User: The target is a DUF2442 domain-containing protein from Alphaproteobacteria: MQAYRIESVHAISGTLTLVVKWRDGVEDVVDMTPVIQRSAPLRHLENHDLFSEVEVIDWGCAVGWRGDLGYGADTLHEQIRQQNMKAAG

The starting binder is an antibody Fv: VH: QVQLVQSGAEVKKPGSSVKVSCKASGGTFSRYVISWVRQAPGQGLEWMGGIIVFYGVTNYAQKFQGRVTITADESTSTAYMELSSLRSEDTAVYYCARSESPRRPFEFWGQGTLVTVSS VL: DIVMTQSPDSLAVSLGERATINCKSSQSVLHSNTQRNYLAWYQQKPGQPPKLLIYWASIRASGVPDRFSGSGSGTDFTLTISSLQAEDVAVYYCQQSHSKTITFGQGTKVEIK

Backbone model:
């Protein structure tokens, strides 16, 4: 089974929204607000300057902020799928 | 207690392949990165590549791309490194090493496996 | 690849004296987001695997004696042994993990004078 791998990531300025480019070339947009607000370890990312420092880590297997904070690519992919389904329905 | 135990020494002919194993104990195997580092006689350390066990994702040094394959078996907590098309300059001690992530240091090392390539 | 260059290649120091090993990287290993230098030092005695001494340029690994210290930032790093002991005779390697490809310095052999 092939794991999802991220080629690049950036934050949309002034938001808690990520633009994710996968290694297969697909681009997705994901609103991280619900995740950040309900997760105590991530709550400080409500600061847009800090959130904008997002980077690809773990050879494309996660995105991260300032070292110890990581969010897995597979989890991110599932979050995107769920948000796309909710928007469609 | 973390321990990395490697398979025994091997003598190989040029053009053949070798597969070295590294059995890990201590901690949850899937949470770690296993890397392979080699050292030719009297020479320094050379990183060959590694695997993020949980994802099954590998990364290889360019010098070894196409000749090295690193795998992991979670059911046996064992990582493997296979090097093909062996040459005499591949004679070295091969170490496995464990880190918590690709940027974290190699905190634990196996005992090393001598691979000798001679005609 | 980031090239790691150590100096000197070998060093002879009297017991109880200071040993200083330098490591220079071809590119900065300071990661701006984490403010960490992804630079480690290893000790290797004959017939043994390497042993981690220092990580993130200056943090001693567990069980490493206080006489070992690391310093530096960006491209220039130093390992210092403040009072050399007999058991410190070894080869020392610096290593960067800032880039995707991990690289080591060529090593510095430390001997008793």
């Amino acid at each position: 089974m092939q794991a999802y791998r991220i080629e690049s990531v950036h934050a949309i300025s002034g938001t808690l929204t990520l633009v994710v480019k996968w290694r297969d070339g697909v681009e997705d947009v994901v609103d991280m607000t619900p995740v950040i607000q309900r997760s105590a370890p991530l709550r400080h990312l409500e600061n847009h300057d800090l959130f904008s420092e997002v980077e690809v880590i773990d050879w494309g297997c996660a995105v991260g902020w300032r070292g110890d904070l990581g969010y897995g690519a597979d989890t991110l992919h599932e979050q995107i799928r769920q948000q796309n389904m909710k928007a469609a329905g | 207690q973390v321990q990395l135990v490697q398979s025994g020494a091997e003598v190989k002919k040029p053009g053949s392949s070798v597969k070295v194993s590294c059995k890990a104990s201590g901690g949850t195997f899937s949470r770690y990165v296993i890397s392979w580092v080699r050292q030719a006689p009297g020479q320094g350390l050379e990183w060959m590549g590694g695997i993020i066990v949980f994802y099954g994702v590998t990364n290889y040094a360019q010098k070894f791309q196409g000749r090295v394959t690193i795998t992991a078996d979670e059911s046996t907590s064992t990582a493997y490194m296979e090097l093909s098309s062996l040459r005499s300059e591949d004679t070295a001690v091969y170490y496995c090493a464990r880190s918590e992530s690709p940027r974290r240091p190699f905190e634990f090392w196996g005992q090393g496996t001598l691979v000798t390539v001679s005609s | 690849d980031i090239v790691m260059t150590q100096s000197p290649d070998s060093l002879a120091v009297s017991l109880g004296e200071r040993a200083t090993i330098n490591c220079k990287s071809s590119q900065s290993v300071l990661h701006s987001n984490t403010q960490r230098n992804y630079l480690a030092w290893y000790q290797q005695k004959p017939g043994q695997p390497p042993k981690l001494l220092i990580y993130w340029a200056s943090i001693r690994a567990s069980g490493v004696p206080d006489r070992f210290s690391g310093s530096g930032s960006g491209t220039d790093f130093t390992l210092t042994i403040s009072s050399l002991q007999a058991e410190d005779v070894a080869v020392y390697y610096c290593q960067q993990s800032h880039s995707k490809t991990i690289t080591f310095g060529q090593g510095t052999k430390v001997e008793i004078k």

Where do they meet?

Expert: All the structures and outcomes here are computational predictions, not measurements. Numbering runs sequentially along each chain, and binder residues carry a VH or VL label.

VH covers a target loop containing Asp58, Trp59 and Cys61, using CDR-H2 and CDR-H3. Target Glu55 forms a salt bridge with VH Arg103 and a hydrogen bond with VL His31, while other CDR-L1 residues reach target Glu53, Arg66 and Asp68. Each design is compared with its parent, the best design so far.

User: VH Tyr55, in CDR-H2, rests against target Cys61. Is the VH Y55L design a tighter or a looser binder than the parent?

Expert: Looser, by prediction, so tyrosine stays. The design has no reliable modelled pose, but a branched leucine may cover this patch less well than a flat aromatic ring.

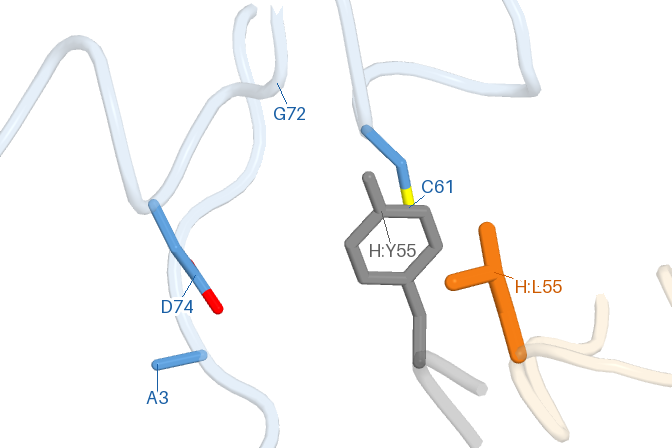
VH Y55L is shown with the old side chain in gray, the new one in orange, and target Ala3, Cys61, Gly72 and Asp74 in blue. In every panel, a dashed line is a polar contact in that particular model; only those that persist from model to model count as bonds in the text.

User: VH Ile52, also in CDR-H2, lies against target Asp58 and Trp59. How does VH I52M affect recognition?

Expert: Predicted recognition suffers, and the parent stands. Where methionine would sit is uncertain. Both residues are hydrophobic, so isoleucine's compact, branched shape may be what suits this spot.

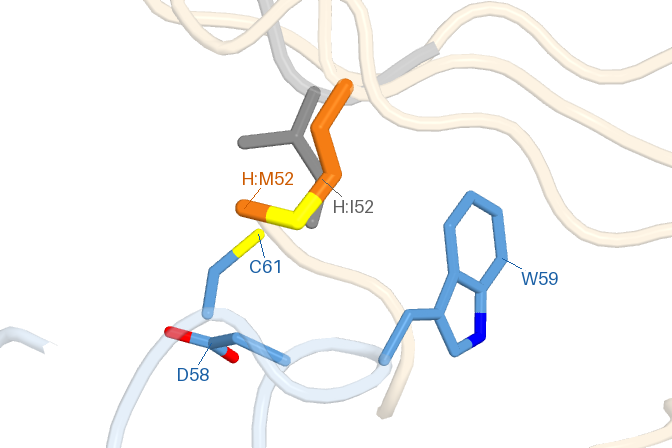
VH I52M is shown with target Asp58, Trp59 and Cys61.

User: VH Val57 in CDR-H2 contacts target Arg5, Trp59 and Cys61, and VL Thr34 in CDR-L1 contacts target Arg66. Is VH V57A with VL T34S an upgrade?

Expert: Yes, it's a predicted upgrade, and both mutations carry forward. VH Ala57 only grazes those three residues, while VL Ser34 keeps the contact with target Arg66. VH Thr58 gains a backbone hydrogen bond to target Arg5, and VL His31 now also packs against target Glu55. A smaller side chain may let CDR-H2 settle closer, though neither mutation can be credited alone.

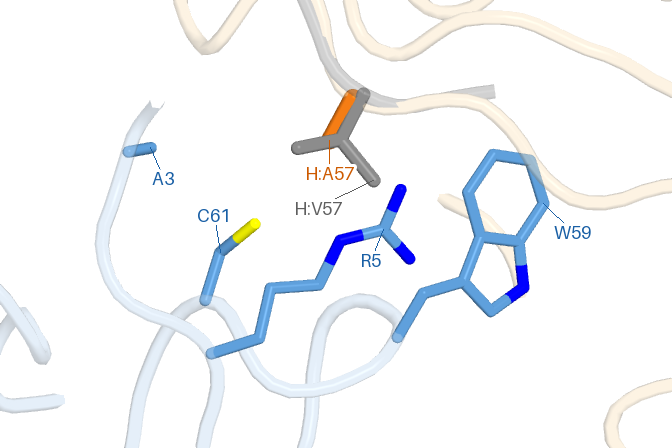
VH V57A is shown with target Ala3, Arg5, Trp59 and Cys61.

User: VH Phe54 in CDR-H2 has no consistent target contact. How would VH F54R change engagement?

Expert: It strengthens the modelled engagement and joins the parent. VH Arg54 forms a salt bridge with target Asp58. A long, positive side chain probably makes use of an acidic neighbour that phenylalanine cannot pair with.

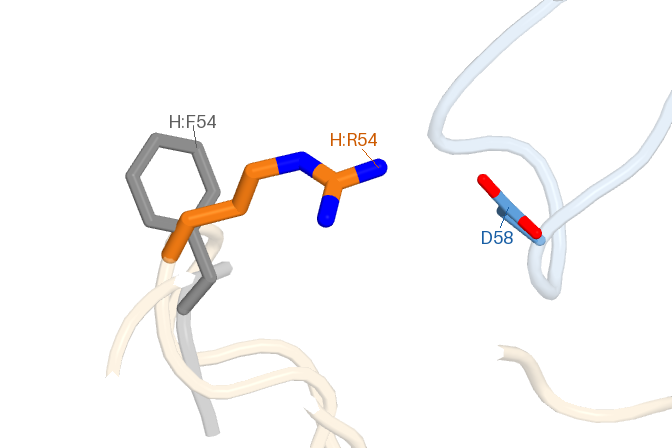
VH F54R is shown with target Asp58.

User: VH Val33 in CDR-H1 just brushes target Trp59. What happens to binding with VH V33A?

Expert: Predicted binding probably deteriorates, so valine stays. Alanine makes no lasting contact with the target, which suggests that even light hydrophobic cover around the tryptophan is useful.

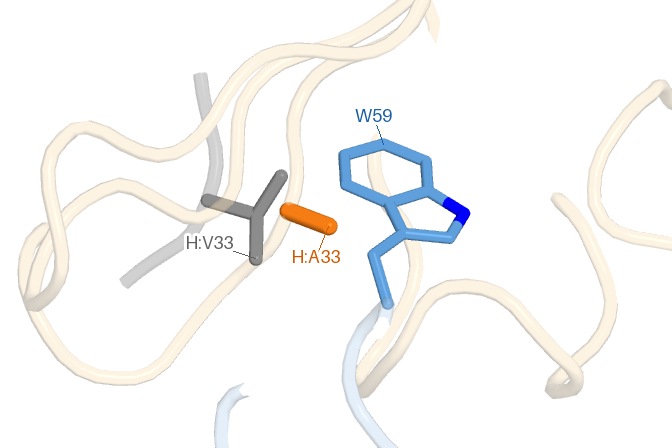
VH V33A is shown with target Trp59.

User: VH Tyr55 touches target Cys61, and VH Pro102 in CDR-H3 sits against target Asp58 and Trp59. Would VH Y55W with VH P102R bind better or worse than the parent?

Expert: Far worse in the predictions, and neither is kept. No dependable pose emerges. Tryptophan may be too bulky, or replacing the rigid proline may disturb the fit against target Trp59, but the two effects cannot be separated.

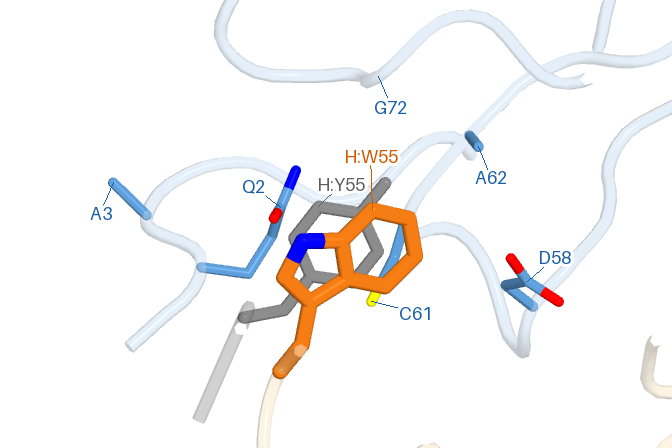
VH Y55W is shown with target Gln2, Ala3, Asp58, Cys61, Ala62 and Gly72.

User: Given that VH Ile52 contacts target Asp58 and Trp59, does VH I52E make a tighter or a looser binder?

Expert: A much looser one is predicted, so isoleucine remains. The new contacts are unresolved. Glutamate would plausibly give up hydrophobic packing while placing a negative charge beside target Asp58.

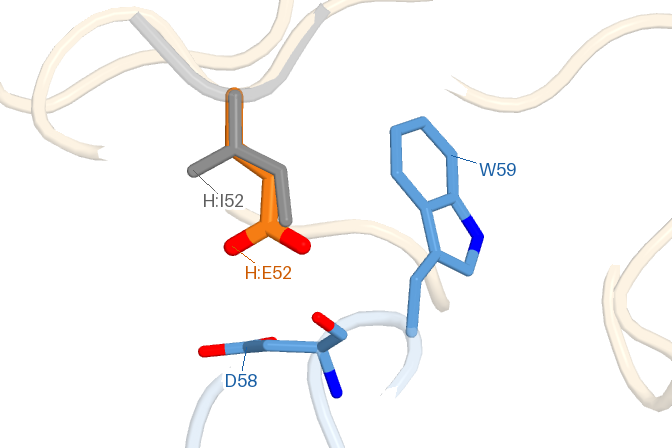
VH I52E, laid onto the parent's pose, is shown with target Asp58 and Trp59.

User: VL Lys100 in CDR-L3 leans on target Trp59 and lies near target Arg23. What does VL K100D do to recognition?

Expert: Computed recognition improves, making this the new parent. VL Asp100 still packs against target Trp59, and the close pairing of two positive charges is gone. No salt bridge to target Arg23 appears, so relief of repulsion is the likelier explanation.

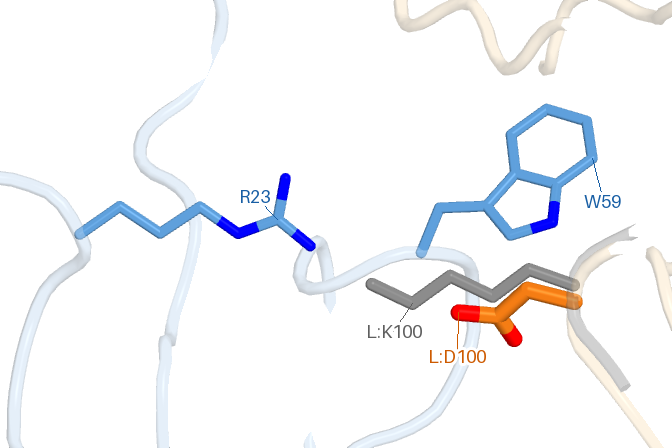
VL K100D is shown with target Arg23 and Trp59.

User: VL Tyr38 in CDR-L1 makes only glancing contact with target Gly67. Is VL Y38S an upgrade?

Expert: No, it's predicted to be a sideways move and is not adopted. Serine has no stable target contact. VL Ser34 loses its contact with target Arg66 and VL Arg36 its salt bridge with target Asp68, while VH Tyr55 gains packing against target Asp58. These changes may offset each other, or the lost contacts may matter little.

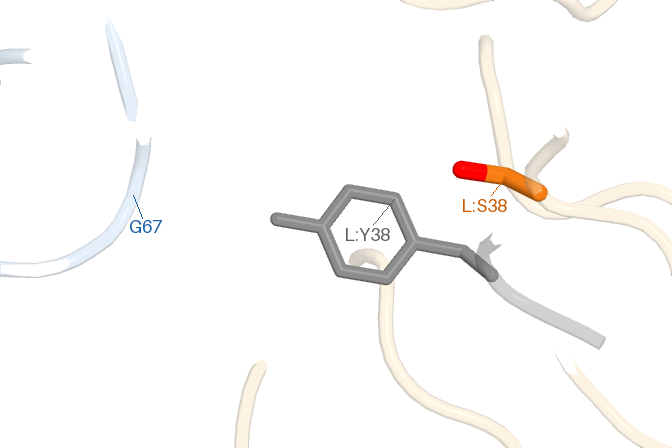
VL Y38S is shown with target Gly67.

User: VH Thr58 in CDR-H2 hydrogen-bonds to target Arg5 through its backbone. How would VH T58D change engagement?

Expert: It leaves predicted engagement essentially unchanged, so threonine stays. Aspartate keeps the backbone bond and adds a salt bridge to target Arg5, and VH Val33 packs more fully against target Trp59. The cost of stripping water from the charges may cancel the benefit of pairing them.

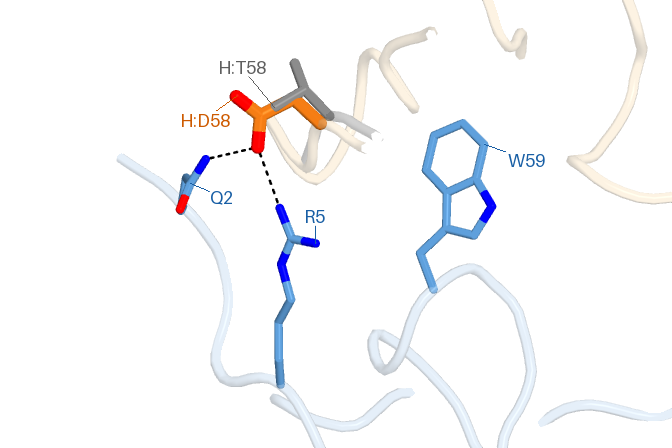
VH T58D is shown with target Gln2, Arg5 and Trp59.

User: What happens with VH T58R, at that same backbone contact with target Arg5?

Expert: Binding is expected to deteriorate, and the parent is retained. The backbone bond survives, but packing is lost between VL Asn33 and target Glu53, and between VL Ser34 and target Arg66. A positive charge near target Arg5 may nudge the Fv out of position.

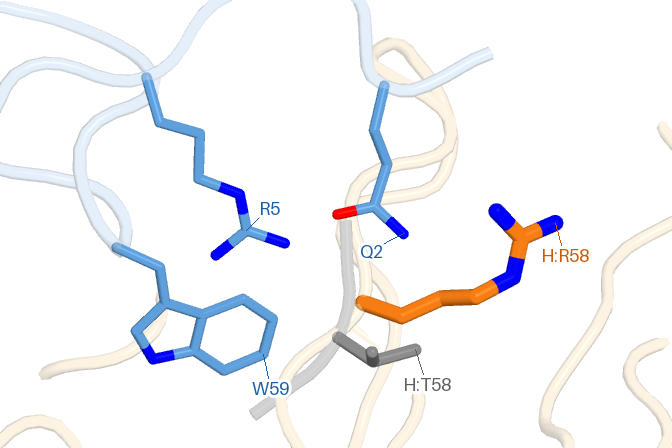
VH T58R is shown with target Gln2, Arg5 and Trp59.

User: In CDR-L1, VL His31 hydrogen-bonds to and packs against target Glu55. VL Asn33 hydrogen-bonds to the backbone of target Glu53 and touches both that residue and target Arg66. Would VL H31W with VL N33L bind better or worse?

Expert: Worse than the parent, as modelled, so both are dropped. The new side chains keep the packing, but both hydrogen bonds disappear. This edge of the site seems to prefer polar partners, although either mutation could account for the decline.

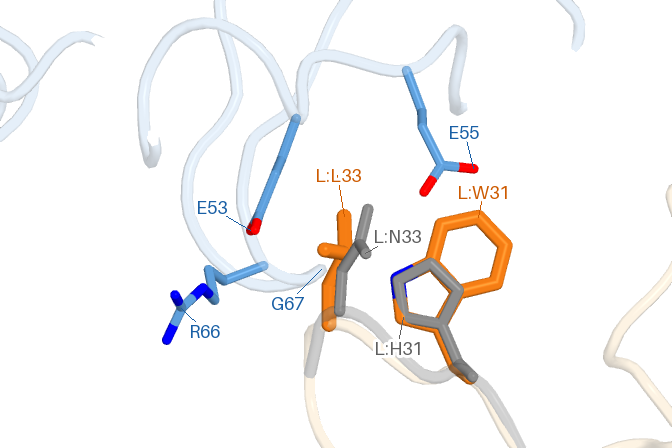
VL H31W and VL N33L are shown with target Glu53, Glu55, Arg66 and Gly67.

User: VH Tyr55 meets target Cys61, and the backbone of VH Thr58 bonds to target Arg5. Is VH Y55F with VH T58Q tighter or looser?

Expert: Neither; predicted affinity about matches the parent, which stays. VH Phe55 packs against target Gln2, Asp58 and Cys61 and forms a backbone-to-backbone hydrogen bond with that glutamine. VH Gln58 keeps the bond to target Arg5, while VL Ser34 loses contact with target Arg66. In this pairing, the ring seems sufficient without tyrosine's hydroxyl.

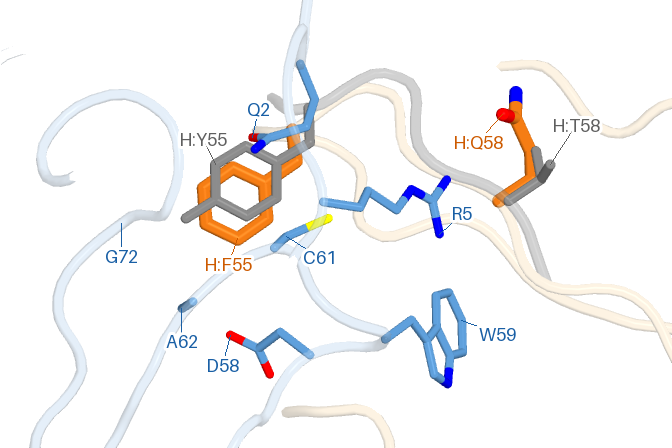
VH Y55F and VH T58Q are shown with target residues including Gln2, Arg5, Asp58, Trp59 and Cys61.

User: VH Gly50 in CDR-H2 lies just within reach of target Trp59. How is recognition affected by VH G50R together with VH T58N, at the backbone contact with target Arg5?

Expert: Predicted recognition suffers badly, and neither mutation carries forward. Without a trustworthy pose, contacts cannot explain the drop. Arginine may crowd the tryptophan where glycine leaves room, but a contribution from asparagine cannot be excluded.

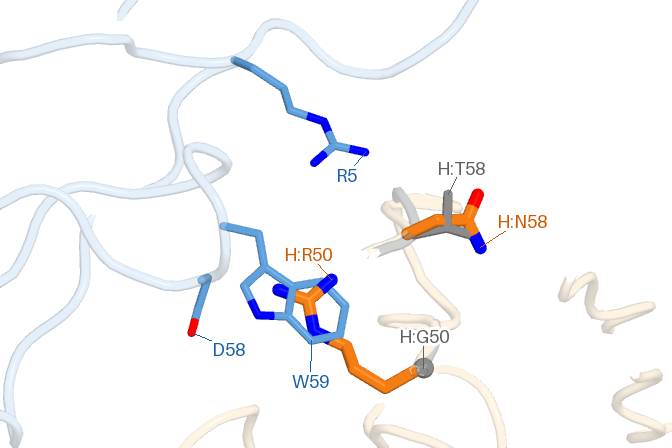
VH G50R and VH T58N, laid onto the parent's pose, are shown with target Arg5, Asp58 and Trp59.

User: VH Ile52 presses on target Asp58 and Trp59, while VL Tyr38 skims target Gly67. Is VH I52T with VL Y38I an upgrade?

Expert: No, it's a large predicted downgrade, so the parent stands. VH Thr52 retains only target Trp59, which VH Val33 and VH Trp47 now also pack against. VL Ile38 has no persistent contact, and the links from VL Ser34 to target Arg66 and VL Arg36 to target Asp68 vanish. VL Y38S loses those same links at no clear cost, which casts suspicion on VH I52T without isolating it.

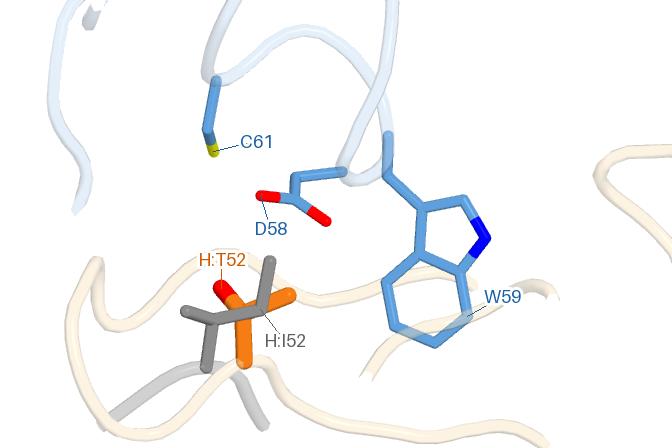
VH I52T is shown with target Asp58, Trp59 and Cys61.

User: VL Arg36 in CDR-L1 forms a salt bridge with target Asp68. How would VL R36K change engagement?

Expert: Computed engagement stays about level, and arginine is kept. Lysine holds no regular target contact, and packing is also lost between VL His31 and target Glu55, and between VL Asn33 and target Glu53. The salt bridge therefore appears to contribute little.

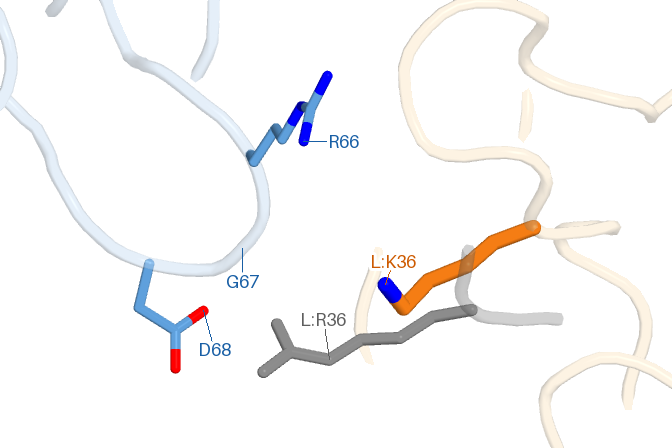
VL R36K is shown with target Arg66, Gly67 and Asp68.

User: Which design comes out best overall?

Expert: The one carrying VH F54R, VH V57A, VL T34S and VL K100D. It is predicted to bind far better than the starting Fv, with moderate confidence in the modelled interface. Its sequence is: VH: QVQLVQSGAEVKKPGSSVKVSCKASGGTFSRYVISWVRQAPGQGLEWMGGIIVRYGATNYAQKFQGRVTITADESTSTAYMELSSLRSEDTAVYYCARSESPRRPFEFWGQGTLVTVSS VL: DIVMTQSPDSLAVSLGERATINCKSSQSVLHSNSQRNYLAWYQQKPGQPPKLLIYWASIRASGVPDRFSGSGSGTDFTLTISSLQAEDVAVYYCQQSHSDTITFGQGTKVEIK

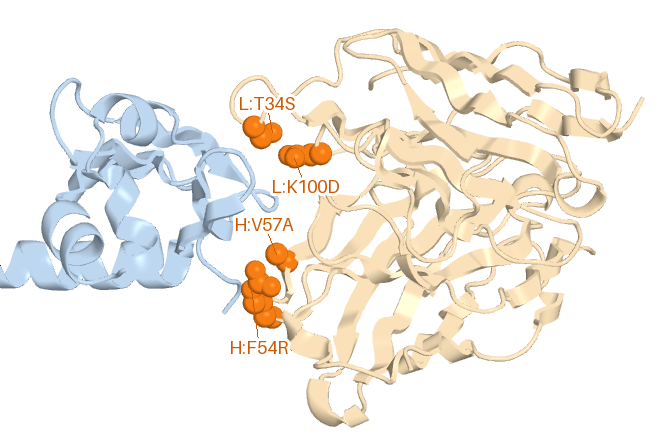
The whole final complex is shown with the target in pale blue, the binder in pale orange and the mutated side chains as orange spheres.

User: What does this target want from a binder?

Expert: The predictions favor a close fit around target Asp58, Trp59 and Cys61. That means keeping VH Ile52, Val33, Asn59 and Pro102, an aromatic ring of tyrosine's size at VH 55, and probably the small VH Gly50. Alanine at VH 57 is favored together with serine at VL 34, a pairing that brings a backbone bond to target Arg5. Around target Glu53 and Glu55, the preferred design keeps the polar partners VL His31, VL Asn33 and VH Arg103.

They also favor aspartate over lysine at VL 100, near target Arg23, and arginine at VH 54, although its salt bridge to target Asp58 is not among the final design's steady contacts. A salt bridge alone guarantees little, since designs that add one at target Arg5 or lose one at target Asp68 come out level.

The predictions argue against flexible or acidic replacements at VH 52, leucine at VH 55, a smaller residue at VH 33, arginine at VH 58, and trading both CDR-L1 hydrogen bonds for hydrophobic packing.